# Reading the interface of a minibinder for RsfS

The target is ribosomal silencing factor RsfS from Eubacteriales.

Target sequence: MKLEAIEQFAAVAVDSLEDKRAIDVEVLKVTPKTTLADVFIVATGTSNTHIKTLAASVEEKLKEVHNLRPHHIEGLEAQNWVLLDYGDLIVHLMLEEDRMFYNLESLWRTSLQQV

Starting minibinder: SKEERKKASRKLLKALFKELENSDPSSPEGPKVAIKVIKKLIKWLEKQEPTPLYDIIKKQLKRLLFEVKNGIGKSITVTFMFLKFVIKVALKQL

Predicted structure:
């Protein structure tokens, strides 16, 4: 999938998250393409219910605007970390404590610098 | 050779990722699968040339291993999600 299309999908996802009051939405891009995903989004929800709302909003908006459905969704039963996998776009929705503990952004950014 | 070691590393990492994908983290076997994968990742990392990234990953995996073994910390679903992420990061380095 071309990076431009993935960026359009990411923009819709970000807008959806901001509309539903997600906290600290971060978008990480890989340029040039390397491996499994070109765009990585992390956002914080304030509660398990808020994370469920965020996930539903992203899913609905991407379907509505781009007719795009996730390949799979993980973490719905726990709801403290939900992953939406769109292939070249991955969306992570986390409680703050889980986001700080796993520190996905740092791992991702460090991996880009250590080629 | 170095290329043969990279090939073996990719094969191992992809097999671990597939094992996580094919396992149900909510099943009674979920914790056992998590522990197995964590231990194999740590052993694999111990054989690699040390880098800041690999050191960070190894520390996180050792902490996670302790928590899963003792039944404390995050859900097994979250553990699987983190392990898949770590494997993707490691594959990116190869």
């Amino acid at each position: 999938m071309k990076l431009e299309a993935i960026e359009q999908f990411a923009a819709v996802a970000v807008d959806s998250l901001e509309d539903k009051r997600a906290i600290d939405v971060e978008v990480l891009k890989v340029t040039p393409k390397t491996t499994l995903a070109d765009v990585f989004i992390v956002a914080t929800g304030t509660s398990n219910t808020h994370i469920k709302t965020l996930a539903a909003s992203v899913e609905e908006k991407l379907k509505e605007v781009h007719n795009l459905r996730p390949h799979h969704i993980e973490g719905l039963e726990a709801q403290n970390w939900v992953l939406l996998d769109y292939g070249d776009l991955i969306v992570h929705l986390m409680l703050e404590e889980d986001r700080m503990f796993y520190n996905l952004e740092s791992l991702w950014r460090t991996s880009l610098q250590q080629v | 050779s170095k290329e043969e070691r990279k090939k073996a590393s990719r094969k191992l990492l992809k097999a671990l990722f597939k094992e996580l994908e094919n396992s149900d983290p909510s099943s009674p076997e979920g914790p056992k699968v998590a522990i197995k994968v964590i231990k194999k990742l740590i052993k694999w990392l111990e054989k690699q040339e040390p880098t800041p990234l690999y050191d960070i990953i190894k520390k996180q995996l050792k902490r996670l291993l302790f928590e899963v073994k003792n039944g404390i910390g995050k859900s097994i679903t979250v553990t699987f999600m983190f392990l898949k992420f770590v494997i993707k990061v490691a594959l990116k380095q190869l």

Every structure and binding outcome here is a computed prediction, with no measurement behind it.

## The binder's helix 4 and its neighbors

What happens when the starting binder takes F82R and K92I, both in helix 4?

Prediction: The variant is expected to bind worse. Binder Phe82 normally sits among target Trp81, Tyr102, Leu104 and Leu107, while binder Lys92 only grazes target Trp108 and Leu112. The variant cannot be placed reliably on the target. Putting charged arginine into an aromatic, oily patch is a plausible cause, though the two changes are not separated. The start remains the parent sequence, the best design so far and the basis for the next variant.

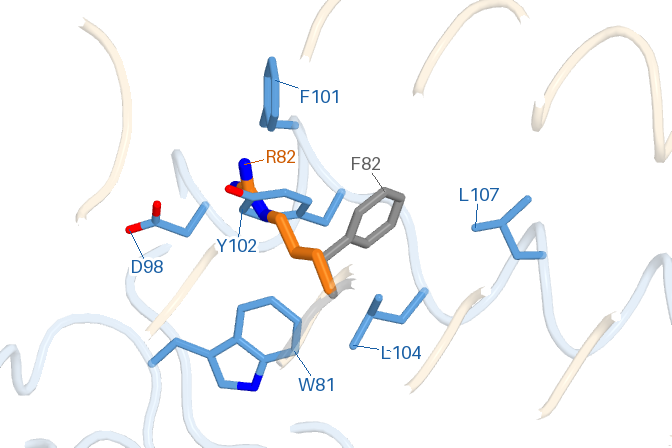
F82R laid onto the parent's pose, with the old side chain gray, the new one orange, and target residues including Trp81, Tyr102 and Leu104 blue. The close-ups each come from a single predicted structure, whose polar contacts are dashed; only those that persist from model to model count as bonds in the text.

How does T77G, in the same helix, fare?

Prediction: It is far superior by the score and becomes the parent sequence. Binder Thr77 only brushes target Gly75, and Gly77 makes similarly faint contact with target Glu74, but the pose shifts. Binder Gln60 now packs against target Phe101 and Tyr102, and binder Glu67 hydrogen-bonds to that tyrosine. Some contacts go, including binder Thr51's hydrogen bond to target Gln114. Removing the side chain may let the binder settle into a better overall fit.

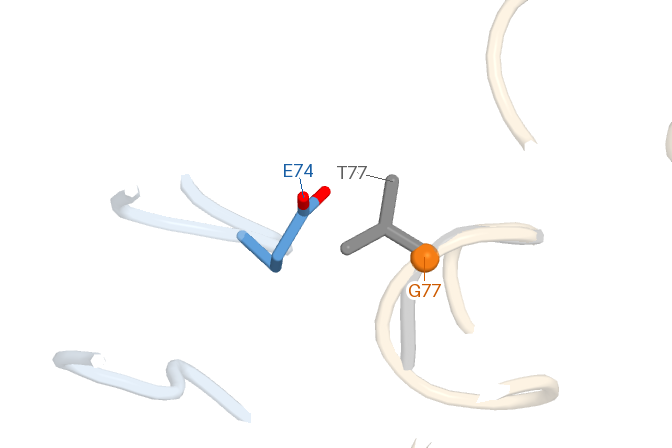
T77G near target Glu74, with the old binder laid onto the new pose.

What about K74P in the loop before helix 4, together with F85E?

Prediction: Binding is expected to stay about the same, so neither change is kept. Binder Pro74 retains target Trp81 but lets go of Tyr102. Binder Phe85 covers target Val30, Phe40, Leu104, Leu107 and Trp108. Its replacement lies against target Thr35, Leu36, Phe40 and Trp108, hydrogen-bonding to the Leu36 backbone and to Trp108. These polar bonds may offset the lost hydrophobic packing.

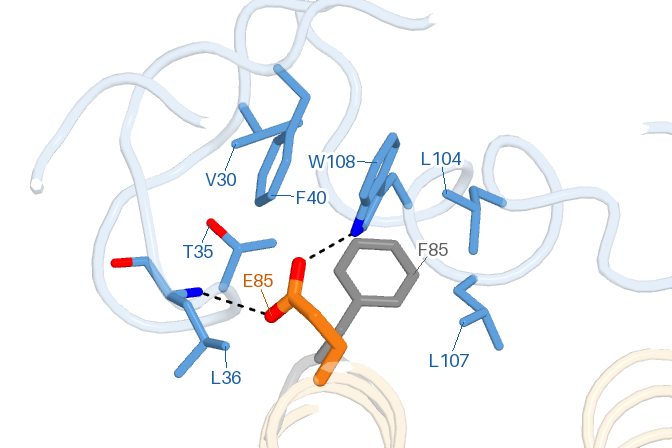
F85E among target Thr35, Leu36, Phe40, Leu107 and Trp108.

Does E67G, in binder helix 3, help or hurt?

Prediction: It is expected to hurt greatly. Binder Glu67 hydrogen-bonds to target Tyr102, and with glycine there the model finds no dependable pose. The missing bond need not be the cause: glycine also makes a backbone more flexible, which at this site could unsettle helix 3.

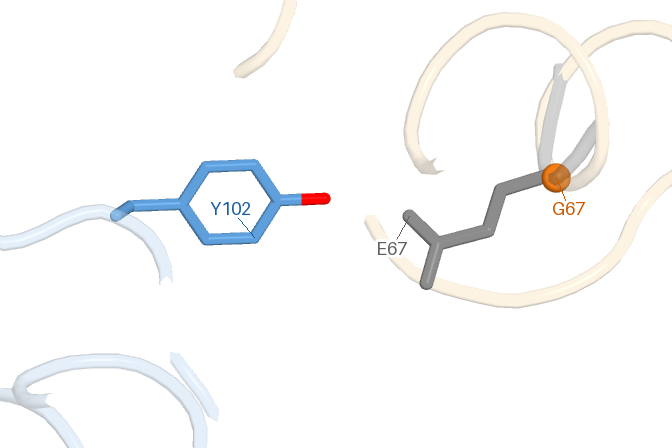
E67G beside target Tyr102, with the variant laid onto the parent's pose.

What comes of replacing two helix 4 lysines through K88T and K92I?

Prediction: This variant is predicted to bind far better, and both changes enter the parent sequence. Binder position 88 trades a salt bridge with target Asp38 for packing against Thr34. At binder position 92, lysine rests on target Trp108, whereas isoleucine also reaches Lys33 and Ser111. Elsewhere, binder Phe17 meets target Leu36. Compact, uncharged side chains seem to suit this surface, though neither change can claim the gain alone.

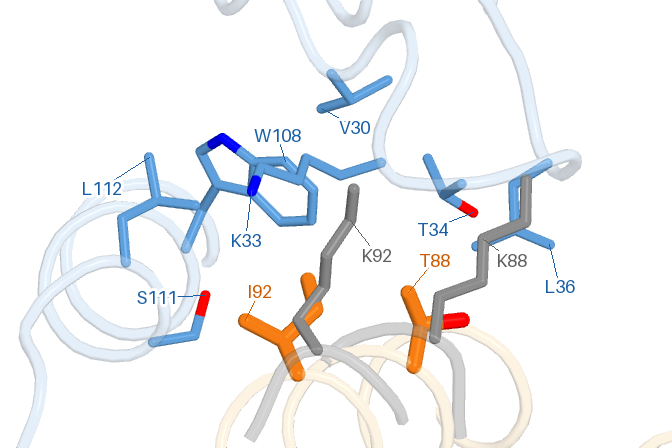
K88T and K92I with target Lys33, Thr34, Trp108 and Ser111.

## Helix 3, the adjoining loop and position 88

How does the binder respond to Q60V with K74R?

Prediction: The pair is inferior by the score. Binder Gln60 hydrogen-bonds to the backbone of target Phe101 and Tyr102 and packs against both, as well as Leu107. Valine keeps the aromatic contacts, but its side chain cannot form hydrogen bonds. At binder position 74, arginine exchanges lysine's salt bridge with target Asp98 for a hydrogen bond to Tyr102. Losing the backbone bonds is a likely cost, although the loop change may contribute.

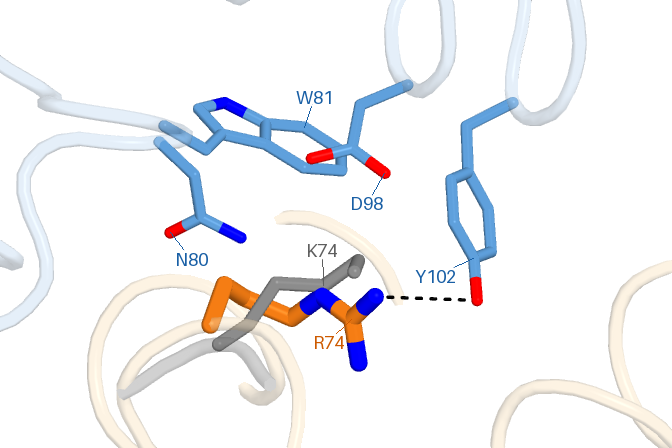
K74R near target Asn80, Trp81, Asp98 and Tyr102.

What if I56Q is combined with T88A?

Prediction: The score is essentially level, and the parent sequence stays. Binder Gln56 packs against target Leu107, which Ile56 hardly reaches. Meanwhile, binder Ala88 only skims target Thr34 and Leu36, giving up threonine's packing on Thr34. A gain and a loss could be cancelling, or both could be unimportant.

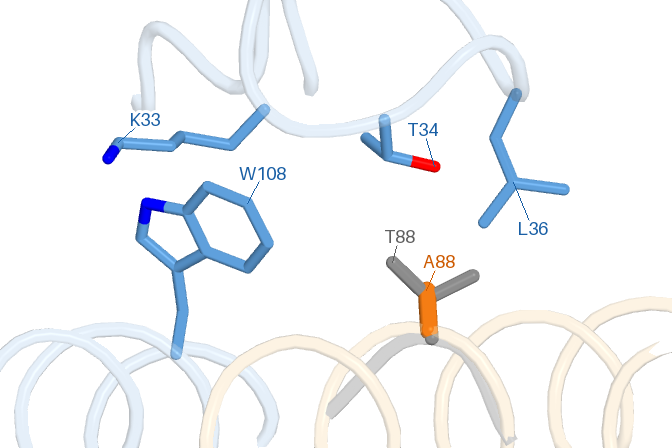
T88A with target Lys33, Thr34, Leu36 and Trp108.

And what does I56Q do by itself?

Prediction: It is expected to make little difference and is not kept. Binder Gln56 again turns a faint contact with target Leu107 into packing, so an added contact need not improve a design. Comparison with the previous variant also suggests that trimming binder Thr88 to alanine costs little.

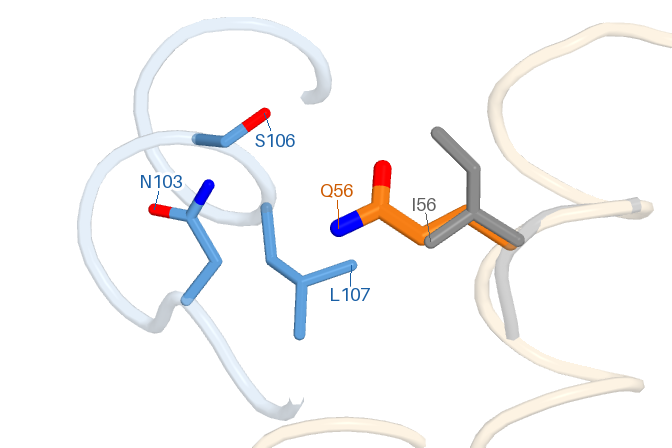
I56Q beside target Asn103, Ser106 and Leu107.

Where do L53A and L64R, both in helix 3, leave the design?

Prediction: It is predicted to bind far worse. Binder Leu53 lies against target Leu107 and Thr110, which alanine scarcely reaches, and binder Phe82 also loses Leu107. Binder position 64 only brushes target Tyr102 as either leucine or arginine. Thinner hydrophobic cover over the target helix could explain the drop, but the new charge might also disturb the binder's own fold.

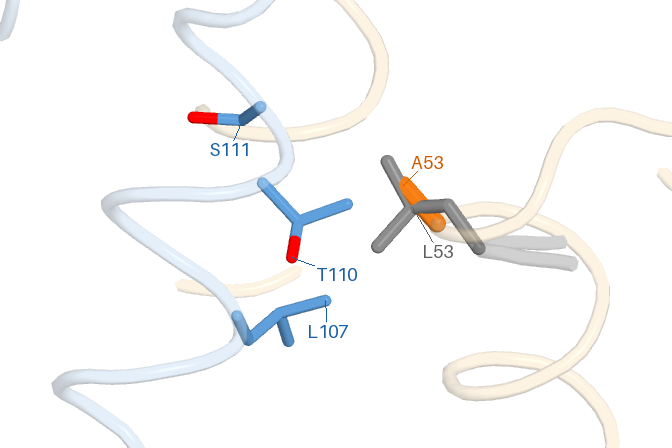
L53A facing target Leu107, Thr110 and Ser111.

What is the effect of introducing rings through R63W and K74H?

Prediction: The variant is neither superior nor inferior by the score, so the parent sequence stands. Binder Trp63 stays on target Phe101 but loses arginine's salt bridge to Glu97. Binder His74 keeps target Trp81 and Tyr102, replacing lysine's salt bridge to Asp98 with hydrogen bonds to Asn80 and Asp98. Both salt bridges appear replaceable in this combination.

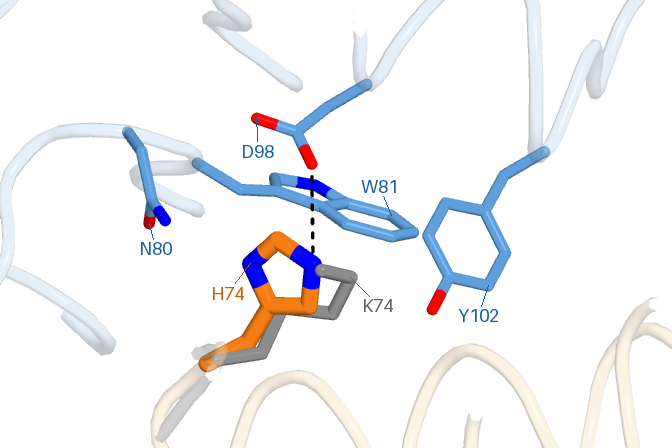
K74H among target Asn80, Trp81, Asp98 and Tyr102.

How do E67D and K74P work together?

Prediction: They are expected to help, and both join the parent sequence. Binder Asp67 loses glutamate's hydrogen bond and only grazes target Tyr102. Binder Pro74 holds on to target Trp81 and Tyr102 without lysine's salt bridge to Asp98. These contacts do not explain the gain. Proline might stiffen the loop usefully, but it brought no net benefit alongside F85E, and its own effect is not isolated.

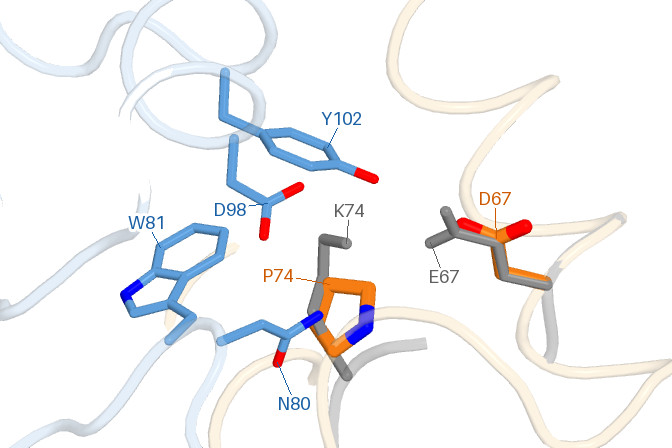
E67D and K74P with target Trp81, Asp98 and Tyr102.

## Binder positions 59, 60 and 81

What does the single change Q60A do?

Prediction: The variant is far inferior by the score. Binder Ala60 still touches target Tyr102, but it loses glutamine's hydrogen bonds to the Phe101 and Tyr102 backbone, along with packing on Phe101 and Leu107. Here the loss belongs to one position. Glutamine probably fits because it is long enough to lie along the aromatic residues and ends in an amide that can pair with their backbone.

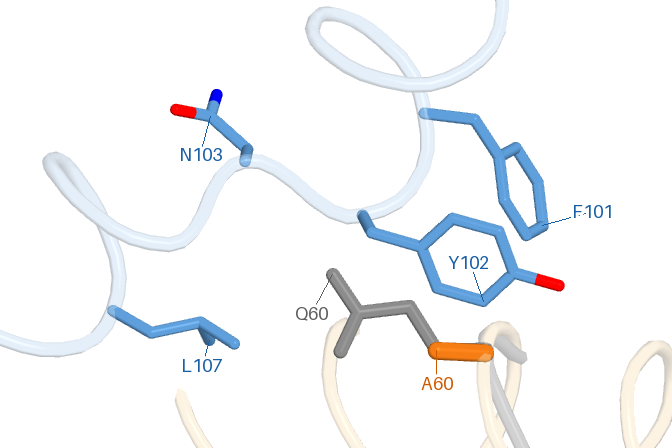
Q60A next to target Phe101, Tyr102 and Leu107.

How does K59F in helix 3 fare alongside M81G in helix 4?

Prediction: Together they are expected to hurt. Binder position 59 rests on target Phe101 with either side chain. Binder Met81, however, reaches target Leu36, Leu83 and Ile90, while glycine makes only slight contact with Leu83. Uncovering this hydrophobic patch or loosening helix 4 could account for the result, though a cost from K59F cannot be excluded.

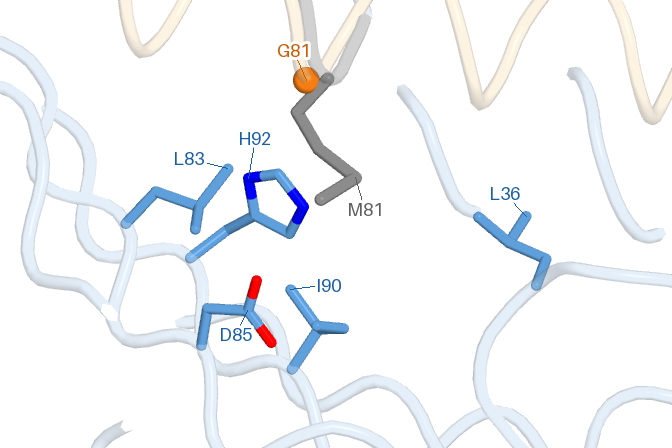
M81G opposite target Leu36, Leu83 and Ile90.

What follows from Q60R paired with M81Q?

Prediction: The design is predicted to bind much worse. Binder Arg60 keeps the hydrogen bond to target Phe101's backbone, but loses the one to Tyr102 and the packing on Leu107. Binder Gln81 stays on target Leu83 and hydrogen-bonds to Asp85, giving up Leu36 and Ile90. Both replacements are long and polar, yet neither reproduces the original fit, and either could drive the loss.

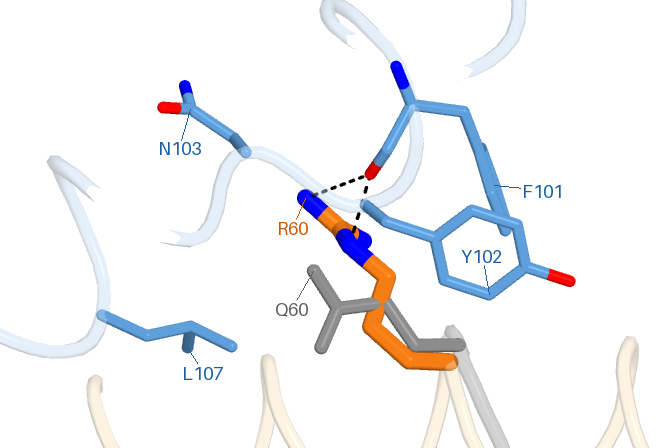
Q60R with target Phe101, Tyr102, Asn103 and Leu107.

What happens with M81H alone?

Prediction: Modelled binding is about unchanged, and the parent sequence keeps methionine. Binder His81 lies against target Leu83 and Asp85, where Met81 contacts Leu36, Leu83 and Ile90. Methionine's exact contacts therefore seem dispensable, perhaps because a ring can cover the target's strands comparably well. This hints that Q60R was the larger problem in the previous variant, although histidine and glutamine need not behave alike.

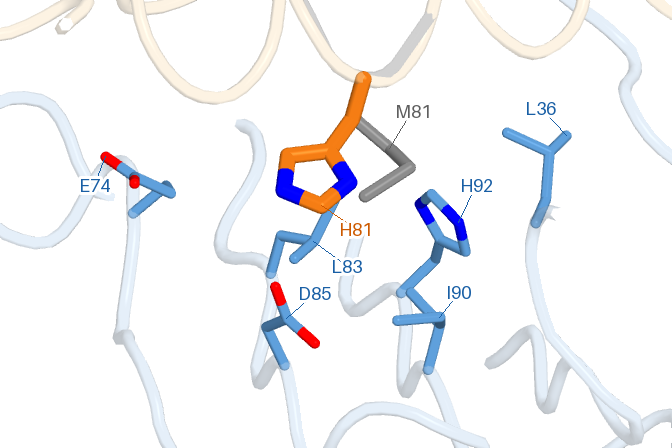
M81H near target Leu36, Leu83, Asp85 and Ile90.

## Along the face of helix 4

How does the design take F82P together with F85I?

Prediction: By the score it is far inferior. Binder Phe82 contacts target Trp81 and Tyr102, binder Phe85 contacts target Leu36, Phe40 and Trp108, and both rings share Leu104 and Leu107. No trustworthy pose emerges for the variant. It removes much aromatic surface and puts proline, which lacks a backbone NH, inside a helix. Since position 85 tolerated glutamate earlier, F82P is the likelier cause, though that remains an inference.

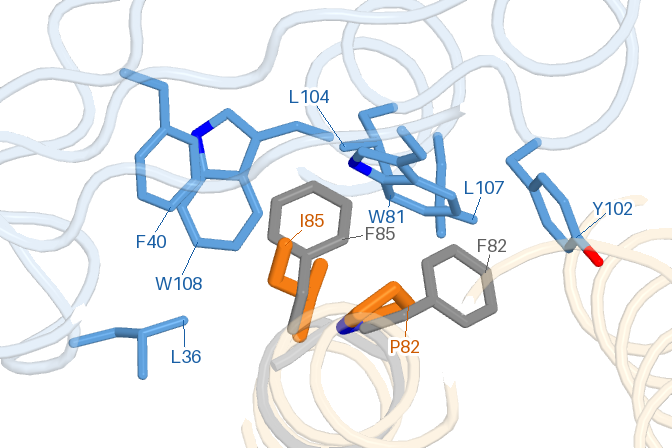
F82P and F85I with target Phe40, Trp81, Tyr102, Leu107 and Trp108.

What results from G77W combined with I92S?

Prediction: This variant is expected to bind worse and is not carried forward. Where binder Gly77 hardly meets target Glu74, tryptophan packs against His72 and Glu74 and hydrogen-bonds to the latter. Binder Ser92 bonds to the backbone of target Ser111 but loses isoleucine's packing on Trp108 and Ser111. Binder Leu53 and Gln60 both lose target Leu107 as well. Bulk at 77 may nudge the binder out of place, or reduced hydrophobic contact at 92 may be responsible.

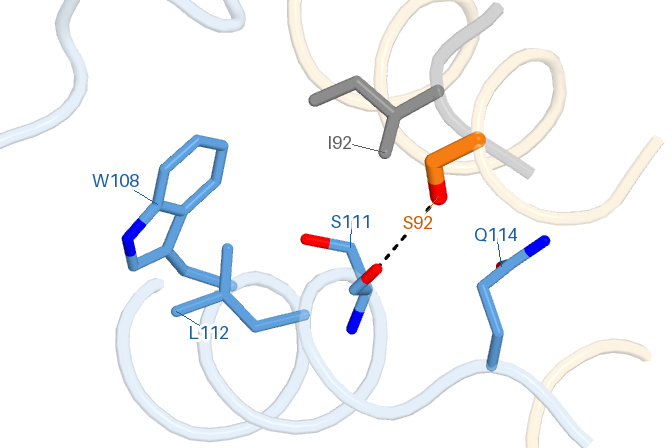
I92S beside target Trp108, Ser111, Leu112 and Gln114.

## The whole interface

The best design overall carries E67D, K74P, T77G, K88T and K92I. It is predicted to bind far better than the start, and its interface is modelled with confidence.

Final sequence: SKEERKKASRKLLKALFKELENSDPSSPEGPKVAIKVIKKLIKWLEKQEPTPLYDIIKKQLKRLLFDVKNGIGPSIGVTFMFLKFVITVALIQL

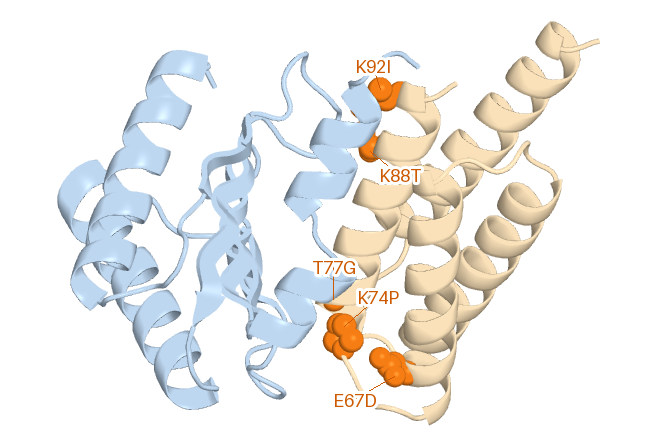
The final complex, with the target pale blue, the binder pale orange and the side chains that differ from the start as orange spheres.

The predictions favor a binder that covers the hydrophobic surface around target Trp81, Tyr102, Leu104, Leu107 and Trp108. Binder Phe82 and Phe85 sit at its center, with Leu53 covering target Leu107 from helix 3. The clearest polar preference is glutamine at binder position 60, bonded to the backbone of target Phe101 and Tyr102.

Around that core, the predictions favor glycine at binder position 77, the uncharged pair Thr88 and Ile92, and Asp67 together with Pro74. Binder position 81 accepts methionine or histidine, 56 accepts isoleucine or glutamine, and 85 tolerates a hydrogen-bonding glutamate, at least alongside K74P.

The plainest things to avoid in the binder are alanine at 60 and glycine at 67. Paired changes also argue, less directly, against arginine or proline at 82, valine or arginine at 60, stripping the side chains at 53 or 81, and combining a bulky residue at 77 with a small polar one at 92. Salt bridges at the rim appear expendable, and the predictions favor preserving the central packing and the hydrogen bonds of binder Gln60.